The target is the lipoprotein-releasing system ATP-binding protein LolD from Psychrobacter cryohalolentis.

Target sequence: MSAILKATNINKIYDEGAVSTQVLTGLDLTVTAGERIAIVGTSGSGKSTLLHLLGGLDTPTSGEVWLHGQLLNSMNETERGAMRNKHLGFIYQFHHLLAEFTAIENVAMPLLMRPEVSTAEARQQAIDILNSVGLEHRLAHRPGELSGGERQRVAIARALVTKPSLILADEPTGNLDYDNAQSVFGLLSELQSTMQTALLMVTHDRNLAALADRQLLLRNGHWENY

Starting nanobody, numbered sequentially along the chain: QVQLVESGGGVVQTGDSLMLSCTVSGHISSRVLLGWFRQTPRKQREFVAAIKRSGPSAIYGNSVKGRFTVSRDNAKNMVYLRMNSLKPEDTAVYFCAVISLDYYGSDSNSGFQYWGQGTQVTVSS

Predicted structure:
């Protein structure tokens, strides 16, 4: 078996009254286990739209998205949510931590969404992964009490706490200064490699893209060569 | 169109008990937490308690642990917060919320999909 995620002939059109905009056109993509892929493109290229489709957060206008051999297109929202929770981790440029929750609560949340996992079990696993990102002294802190780099480390821990097969990352260090970006990406890369998790990252940063196993250029909704 | 409506707030004395209710209308995922938050003027909204929609597991904020109990009745689509040993610092507007982790890009719902309008609880000495 080759692919953990396979997208075939992905098209996305948004209708806004009298105006119809084709955002993605005929995209194919295969992600294999443990692979690091960078999708490079500018604002407006369709990068985030593509990540949403690949993560089952939205449905393509046409084409197919397969995750671990299961067609996301045919699923209802409950089924897609279960697939996302089981197989995917998400990292966003602006972390999206829940401001009312501590670091440990934020990281435990994906496990708490599972009916079979107790609160005690979820907290312990959150503690373990937060230790792995060097935040053992920050467990009880809320996002407003954390630096930007620390908040992004919490977001990485949250994405990894379920031990996903694939991380989808949208500009994962784009809100950080250069030194913090290098440190946070280094941590992400180390943990992703140790856990054998595939990484699919969208970014405009050529230096981060160069660290991936392969790079894909997305321009105006099409794959292009560099 | 999910709506959450809180009720049961009011004025009580220090040491009293009070039970808040939240009616949930519409369809929500089984993979969410149903939670209670509170807000005082000039302070950030504070997490109070949450319960899994399936199973009995609950999470409590440190300031209310041991005094408050969250529960639910799925048949009636209700979420409850029983508040015991109330203190003046528990005075706040209490909100019911659906807590989800389905994040969307950089323009996000930050994990909260639906909020109620709130119910006032005032604890006097």
């Amino acid at each position: 078996m080759s692919a953990i995620l396979k997208a075939t002939n992905i098209n996305k059109i948004y209708d806004e009254g009298a105006v119809s905009t084709q955002v993605l056109t005929g995209l194919d993509l295969t992600v294999t286990a443990g692979e690091r892929i960078a999708i490079v493109g500018t604002s407006g290229s369709g990068k985030s739209t593509l990540l949403h489709l690949l993560g089952g957060l939205d449905t393509p206008t046409s084409g197919e998205v397969w995750l671990h051999g299961q067609l996301l297109n045919s699923m209802n929202e409950t089924e897609r949510g279960a697939m996302r929770n089981k197989h995917l981790g998400f990292i966003y440029q602006f972390h999206h931590l829940l401001a009312e929750f501590t670091a440990i609560e934020n990281v435990a949340m994906p496990l708490l969404m599972r009916p079979e996992v107790s609160t005690a079990e979820a907290r312990q696993q959150a503690i373990d992964i937060l230790n792995s990102v060097g935040l053992e002294h920050r467990l009880a802190h809320r996002p407003g009490e954390l630096s930007g780099g620390e908040r992004q480390r919490v977001a990485i821990a949250r994405a990894l706490v379920t031990k996903p097969s694939l991380i989808l990352a949208d500009e994962p260090t784009g809100n950080l200064d250069y030194d913090n970006a290098q440190s946070v990406f280094g941590l992400l890369s180390e943990l992703q490699s140790t856990m054998q998790t595939a990484l699919l990252m969208v970014t405009h940063d050529r230096n981060l893209a160069a660290l991936a196993d392969r790079q894909l250029l997305l321009r105006n909704g099409h794959w292009e060569n560099y | 169109q999910v709506q959450l409506v809180e009720s049961g707030g009011g004025v009580v004395q220090t040491g009293d008990s009070l039970m808040l209710s939240c009616t949930v209308s519409g369809h929500i995922s089984s993979r969410v937490l149903l939670g209670w938050f509170r807000q005082t003027p000039r302070k950030q909204r504070e997490f109070v308690a949450a319960i899994k929609r399936s199973g009995p597991s609950a999470i409590y904020g440190n300031s209310v642990k041991g005094r408050f109990t969250v529960s639910r009745d799925n048949a009636k689509n209700m979420v409850y917060l029983r508040m015991n040993s109330l203190k003046p610092e528990d005075t706040a507007v209490y909100f019911c919320a659906v807590i989800s982790l389905d994040y969307y890009g950089s323009d996000s719902n930050s994990g909260f999909q639906y909020w109620g309008q709130g119910t006032q609880v005032t604890v006097s000495s």

All structures and binding outcomes here are computed predictions rather than measurements.

## Mutant 1: Y104H

The binder's Tyr104, in CDR3, rests against the target's Leu57. What happens when Y104H puts a smaller, more polar ring there?

The swap is predicted to be harmless, and the starting design remains the incumbent, the best so far. His104 hydrogen-bonds to the backbone of Leu57, while the binder's Asp102 and Gln113 pick up the target's Arg84 and Leu98, respectively. These gains may offset the lost tyrosine packing.

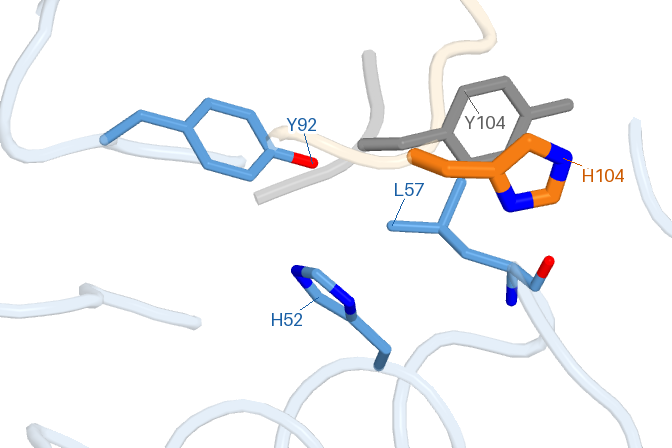
Y104H near the target's His52, Leu57 and Tyr92, with the old side chain gray, the new one orange and target residues blue. Each close-up shows one of several predicted models, with close polar atoms joined by dashes; some don't hold up in repeat predictions, and the text doesn't count them.

## Mutant 2: F112D

Phe112, in the binder's CDR3, lies against the target's Glu100 and Phe101. How does F112D, which introduces a short acidic side chain, compare?

Predicted binding is weaker, so the incumbent stays. Asp112 finds no lasting partner, and the binder's Gln44 loses its hydrogen bond to the backbone of the target's Ala99. Aspartate probably cannot replace the ring's nonpolar surface, and its charge is a poor match for Glu100.

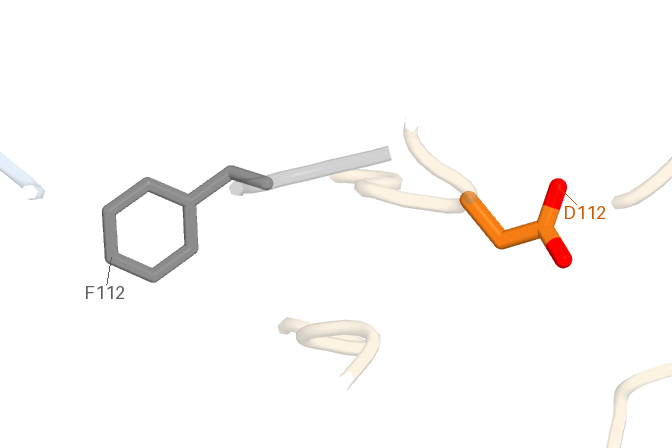
F112D, with the old binder laid onto the new pose and no target residue close enough to draw.

## Mutant 3: S108I

The binder's Ser108, also in CDR3, has no consistent contact with the target. What does the hydrophobic swap S108I do?

Computed binding is about the same, and the swap is not kept. Ile108 only grazes the target's His96, while the binder's Arg31 gains packing and a hydrogen bond with the target's Asn85. Position 108 seems too peripheral for the added bulk to matter.

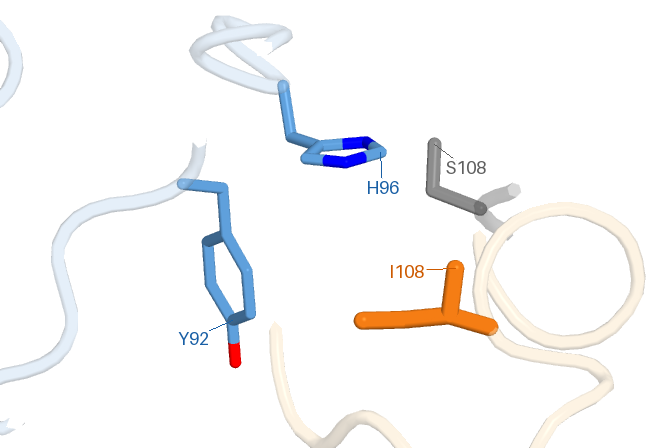
S108I beside the target's Tyr92 and His96.

## Mutant 4: Y103N

Tyr103 of the binder's CDR3 leans on Arg158, in a target helix. What follows when Y103N exchanges the ring for a small amide?

The predicted effect is neutral, leaving the incumbent in place. Asn103 just brushes the target's Leu57, and the binder's Phe47 gains a backbone-to-backbone hydrogen bond with the target's Glu100. The Arg158 contact appears dispensable in this design, or the new bond may compensate.

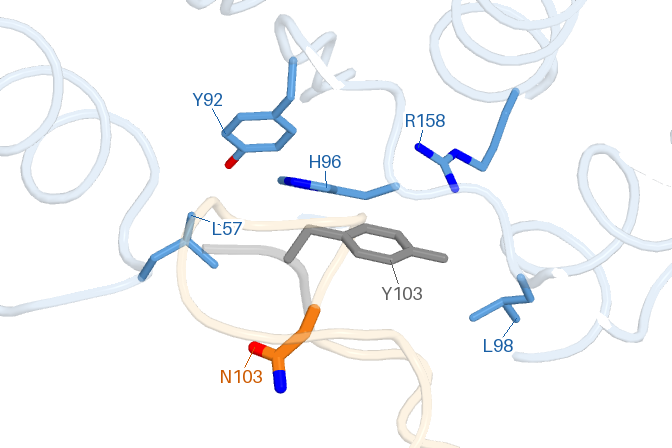
Y103N among the target's Leu57, Tyr92, His96, Leu98 and Arg158.

## Mutant 5: L33I

In CDR1, the binder's Leu33 sits against Met109 on a target helix. L33I keeps the size and hydrophobicity but moves the branch point. Does that matter?

The swap is predicted to impair binding and is dropped. Ile33 meets the target's Leu112 and Met113 instead. These are reasonable nonpolar partners, so the contacts alone do not explain the loss. Branching next to the backbone may simply fit less well here.

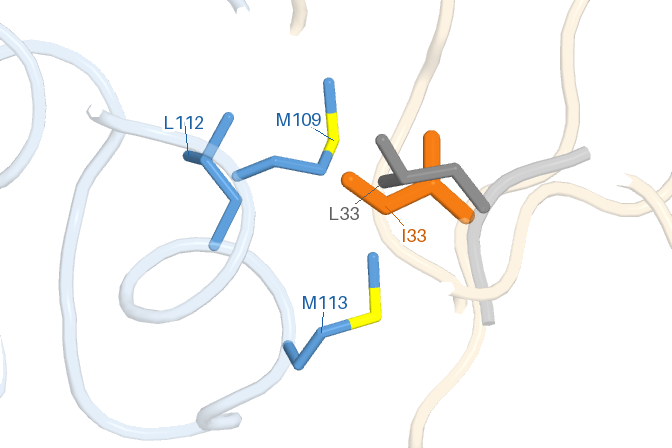
L33I with the target's Met109, Leu112 and Met113.

## Mutant 6: I59L

The binder's Ile59, in CDR2, touches the target's Leu112 and Thr119. How does the opposite isomer exchange, I59L, fare here?

Computed binding goes up, and this mutant becomes the incumbent. Leu59 lies against the target's Arg123, and the backbone of the binder's Ala58 hydrogen-bonds to Thr119. Farther away, the binder's Tyr103 gains packing on the target's Leu98 and a hydrogen bond to the His96 backbone, though the binder's Leu101 leaves Met109. Leucine's shape may let CDR2 settle more closely against the target.

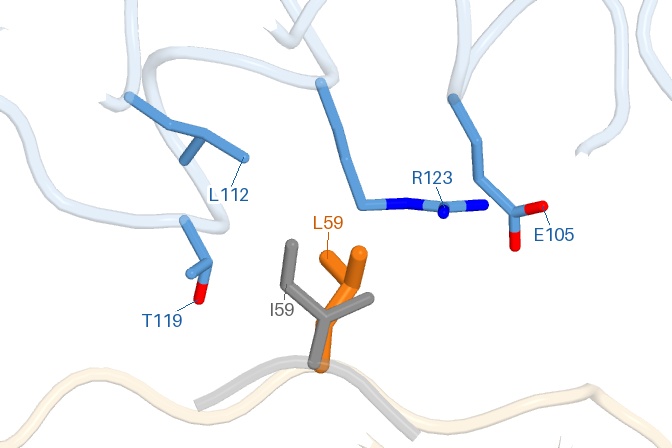
I59L with the target's Glu105, Leu112, Thr119 and Arg123.

## Mutant 7: Y103S

In the incumbent, the binder's Tyr103 contacts the target's His96 and Leu98 and hydrogen-bonds to the His96 backbone. What is the effect of Y103S, which keeps a hydroxyl but removes the ring?

The predicted effect is negative, and Tyr103 stays. Ser103 makes no stable contact. Its binder neighbors lose contacts too: Asp102 its salt bridge with the target's Arg84, and Tyr104 its packing on Phe90. Since asparagine was tolerated earlier, a ring is not always required. Serine may be too short, or Tyr103 may matter more after I59L.

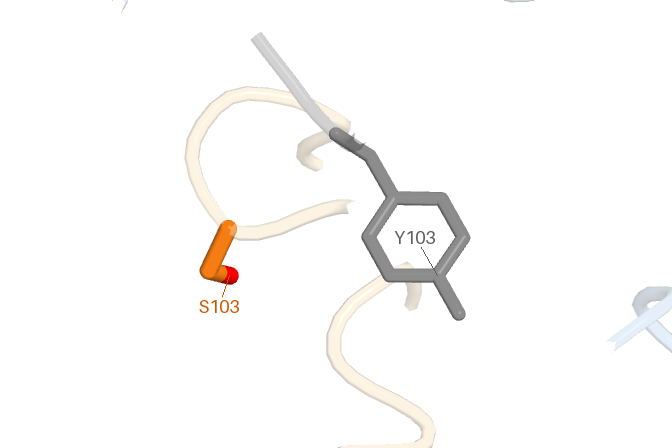
Y103S, with the old binder superimposed on the new pose and no target residue within drawing range.

## Mutant 8: F112Q

The binder's Phe112 now nestles against the target's Leu98, Glu100 and Phe101. How does F112Q, offering an uncharged polar side chain, perform?

Computed binding goes down, so the incumbent holds. Gln112 keeps none of the ring's contacts. The binder's Tyr103 moves toward the target's Phe90 and Pro110, and both it and Gly105 lose their hydrogen bonds to the target's His96. With glutamine and aspartate both unfavorable, the likely common cause is lost aromatic packing, rather than charge alone.

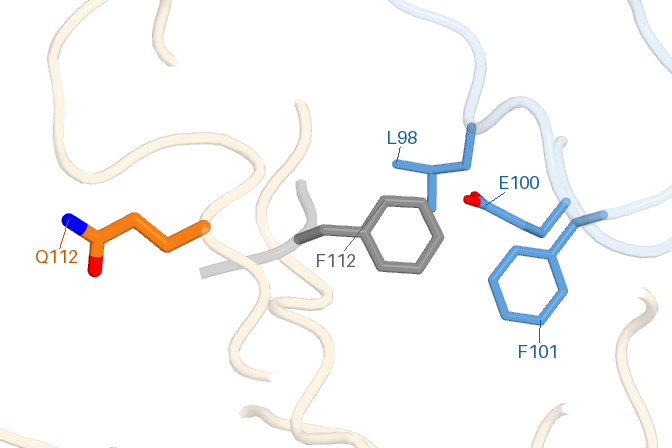
F112Q next to the target's Leu98, Glu100 and Phe101.

## Mutant 9: Y104R

The incumbent's Tyr104 rests on Phe90, in a target strand. What happens when Y104R brings in a long, positively charged side chain?

This swap is predicted to be harmful and is set aside. Arg104 forms a salt bridge with the target's Glu77 but also approaches the like-charged Arg84. The pose shifts, and among other changes the binder's Ala58 loses its hydrogen bond to the target's Thr119. Repulsion and displacement probably outweigh the salt bridge, whereas the tolerated histidine kept a compact ring.

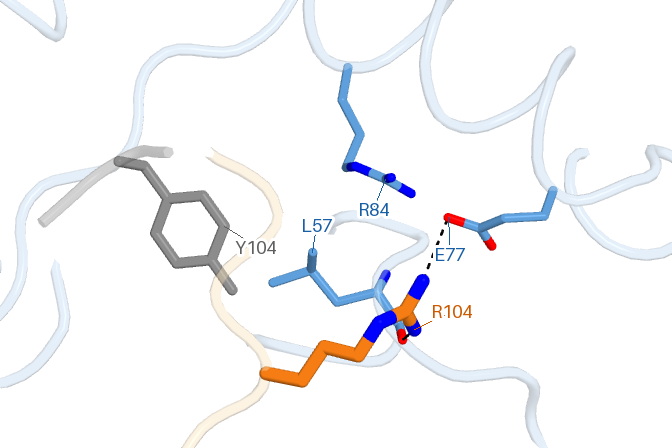
Y104R near the target's Leu57, Glu77 and Arg84, with the old binder laid onto the new pose.

## Mutant 10: L59H

The binder's Leu59 lies along the target's Arg123. What does L59H, which places a polar ring in this part of CDR2, do?

Predicted binding is far weaker, and Leu59 is retained. The mutant has no reliable modelled pose, so its contacts cannot be interpreted. Because isoleucine and leucine both pack here, the site plausibly prefers an aliphatic side chain to a rigid, polar one.

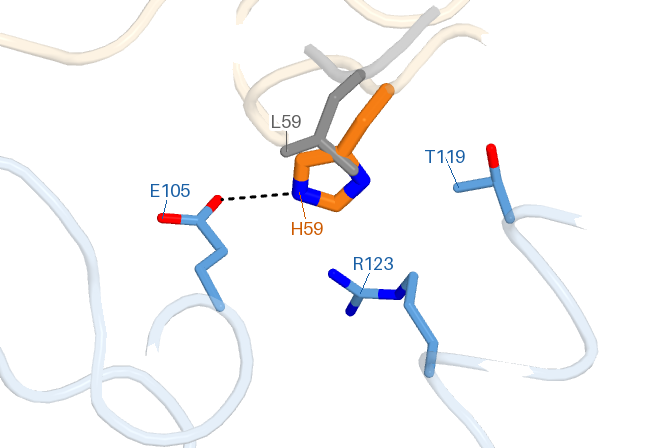
L59H with the target's Glu105, Thr119 and Arg123.

## Mutant 11: G105E

Gly105, in the binder's CDR3, hydrogen-bonds through its backbone to the target's His96. What comes of adding an acidic side chain with G105E?

The swap is predicted to impair binding, and the incumbent stands. Glu105 pairs with the target's Arg84 but sits near the like-charged Glu77. The His96 bond disappears, as does the packing of the binder's Arg45 on the target's Glu100. This mirrors Y104R: either charge finds both a partner and an opponent. Losing glycine's flexibility may also contribute.

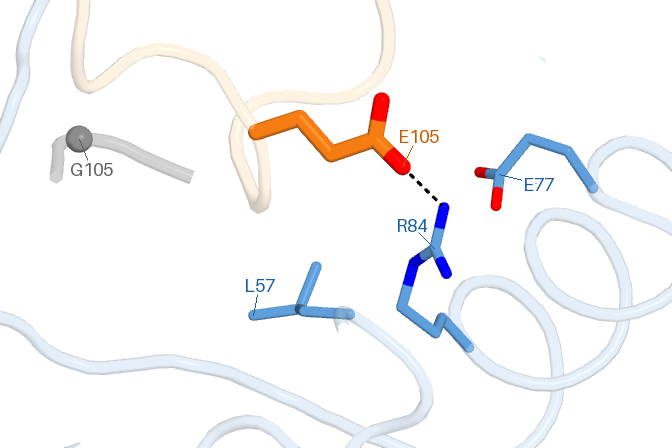
G105E near the target's Leu57, Glu77 and Arg84, with the old binder overlaid on the new pose.

## Mutant 12: L33Y

The incumbent's Leu33 still touches the target's Met109. How does the larger, aromatic side chain of L33Y fare?

Computed binding goes down sharply, so the swap is discarded. No trustworthy pose emerges. Tyrosine may be too bulky to fit against the target helix, and together with L33I this suggests a site that is selective about shape.

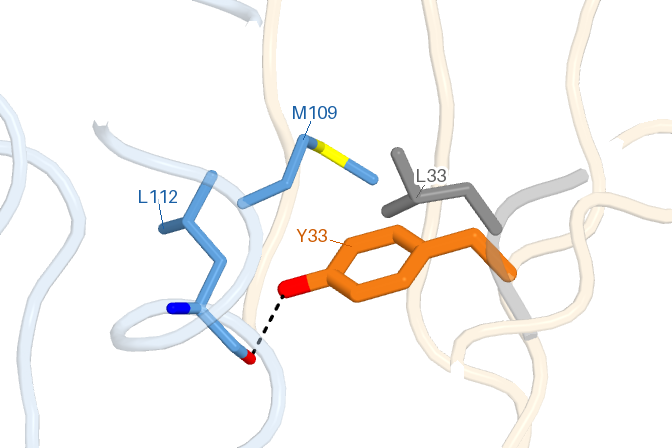
L33Y beside the target's Met109 and Leu112.

## Mutant 13: R53A

Arg53, in the binder's CDR2, has no regular partner on the target. Does trimming it with R53A make a difference?

The swap is predicted to improve binding, and the new incumbent carries both I59L and R53A. Ala53 makes no steady contact either. Elsewhere, the binder's Arg31 gains a hydrogen bond to the target's Asn85 and packing on Pro115, and Leu33 trades Met109 for Leu112. The binder's Arg45 and Tyr103 lose hydrogen bonds to the target's Arg142 and His96, respectively. The benefit looks indirect: removing a long, charged side chain may let the neighboring loops seat better.

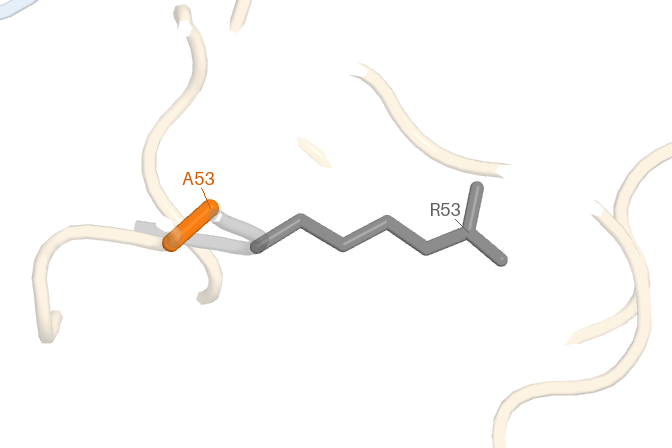
R53A, with no target residue near enough to be drawn.

## Mutant 14: S108P

The binder's Ser108 still lacks a consistent target contact. What happens when S108P constrains the CDR3 backbone there?

Predicted binding is essentially unchanged, and the incumbent carries on. Pro108 rests on the target's His96, while the binder's Tyr104 loses its packing on Arg84. As with isoleucine, reaching His96 from this position seems to bring little net benefit.

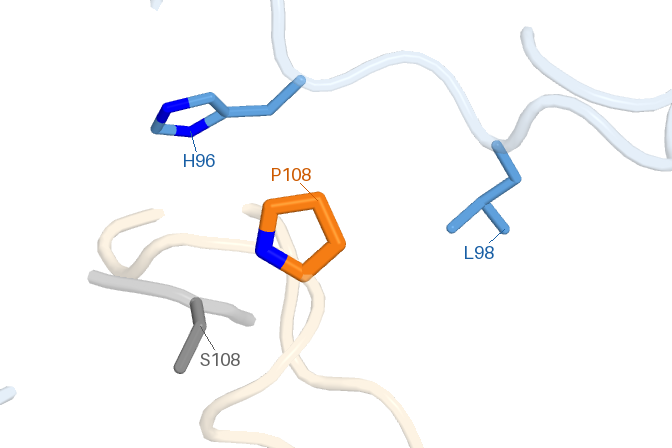
S108P near the target's His96 and Leu98, with the old binder laid onto the new pose.

## Mutant 15: N109S

Asn109, in the binder's CDR3, does not steadily engage the target. What is the effect of the smaller polar side chain in N109S?

The predicted effect is neutral, and the swap is not adopted. Ser109 likewise stays unengaged, although the binder's Tyr103 picks up the target's Phe90. This position probably contributes little to the interface.

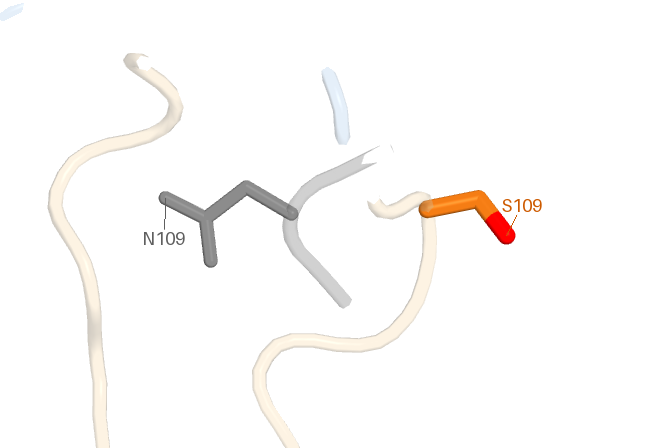
N109S, with the old binder superimposed on the new pose and no target residue close enough to show.

## What the predictions favor

The best design overall combines I59L and R53A. Its predicted binding is far stronger than the starting nanobody's, and its interface is modelled with confidence.

Final sequence: QVQLVESGGGVVQTGDSLMLSCTVSGHISSRVLLGWFRQTPRKQREFVAAIKASGPSALYGNSVKGRFTVSRDNAKNMVYLRMNSLKPEDTAVYFCAVISLDYYGSDSNSGFQYWGQGTQVTVSS

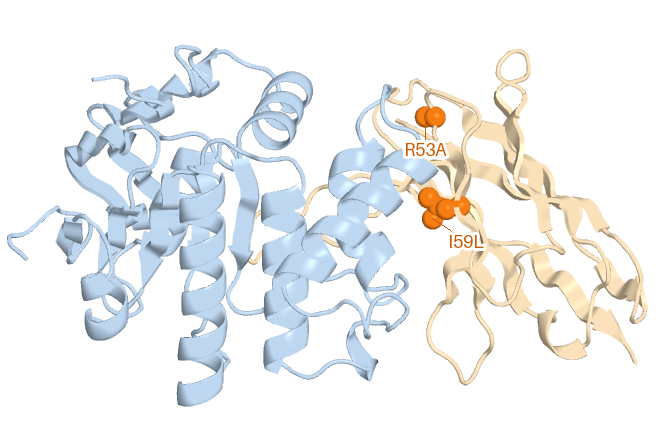
The whole final complex, with the target pale blue, the binder pale orange and side chains that differ from the start as orange spheres.

The predictions favor nonpolar packing on two target patches. The binder's Phe112, with framework residues Phe37 and Phe47, covers the target's Glu100 and Phe101, and binder position 112 appears to need its large hydrophobic side chain. The binder's Leu33 and Leu101 cover the helical surface from Met109 to Met113, with leucine preferred over isoleucine or tyrosine at 33.

In CDR2, the predictions favor leucine at 59, which ends up against the target's Thr119, and alanine over arginine at 53. The binder's Lys52, Ser54, Ser57 and Ala58 supply hydrogen bonds along the target's Leu112 to Thr119 stretch, mostly to its backbone, though these positions were not varied.

In CDR3, the binder's Tyr103 packs on the target's Arg158 and Tyr104 on Leu57, Arg84 and Phe90, and both bond through their backbones to Tyr92. Asparagine at 103 and histidine at 104 were tolerated in the starting design, glycine is favored over glutamate at 105, and positions 108 and 109 seem permissive.

The predictions argue against small or polar replacements for Phe112, rings at 33 or 59, serine at 103, and new charges at 104 or 105, where the target's Glu77 and Arg84 pair each attraction with a repulsion.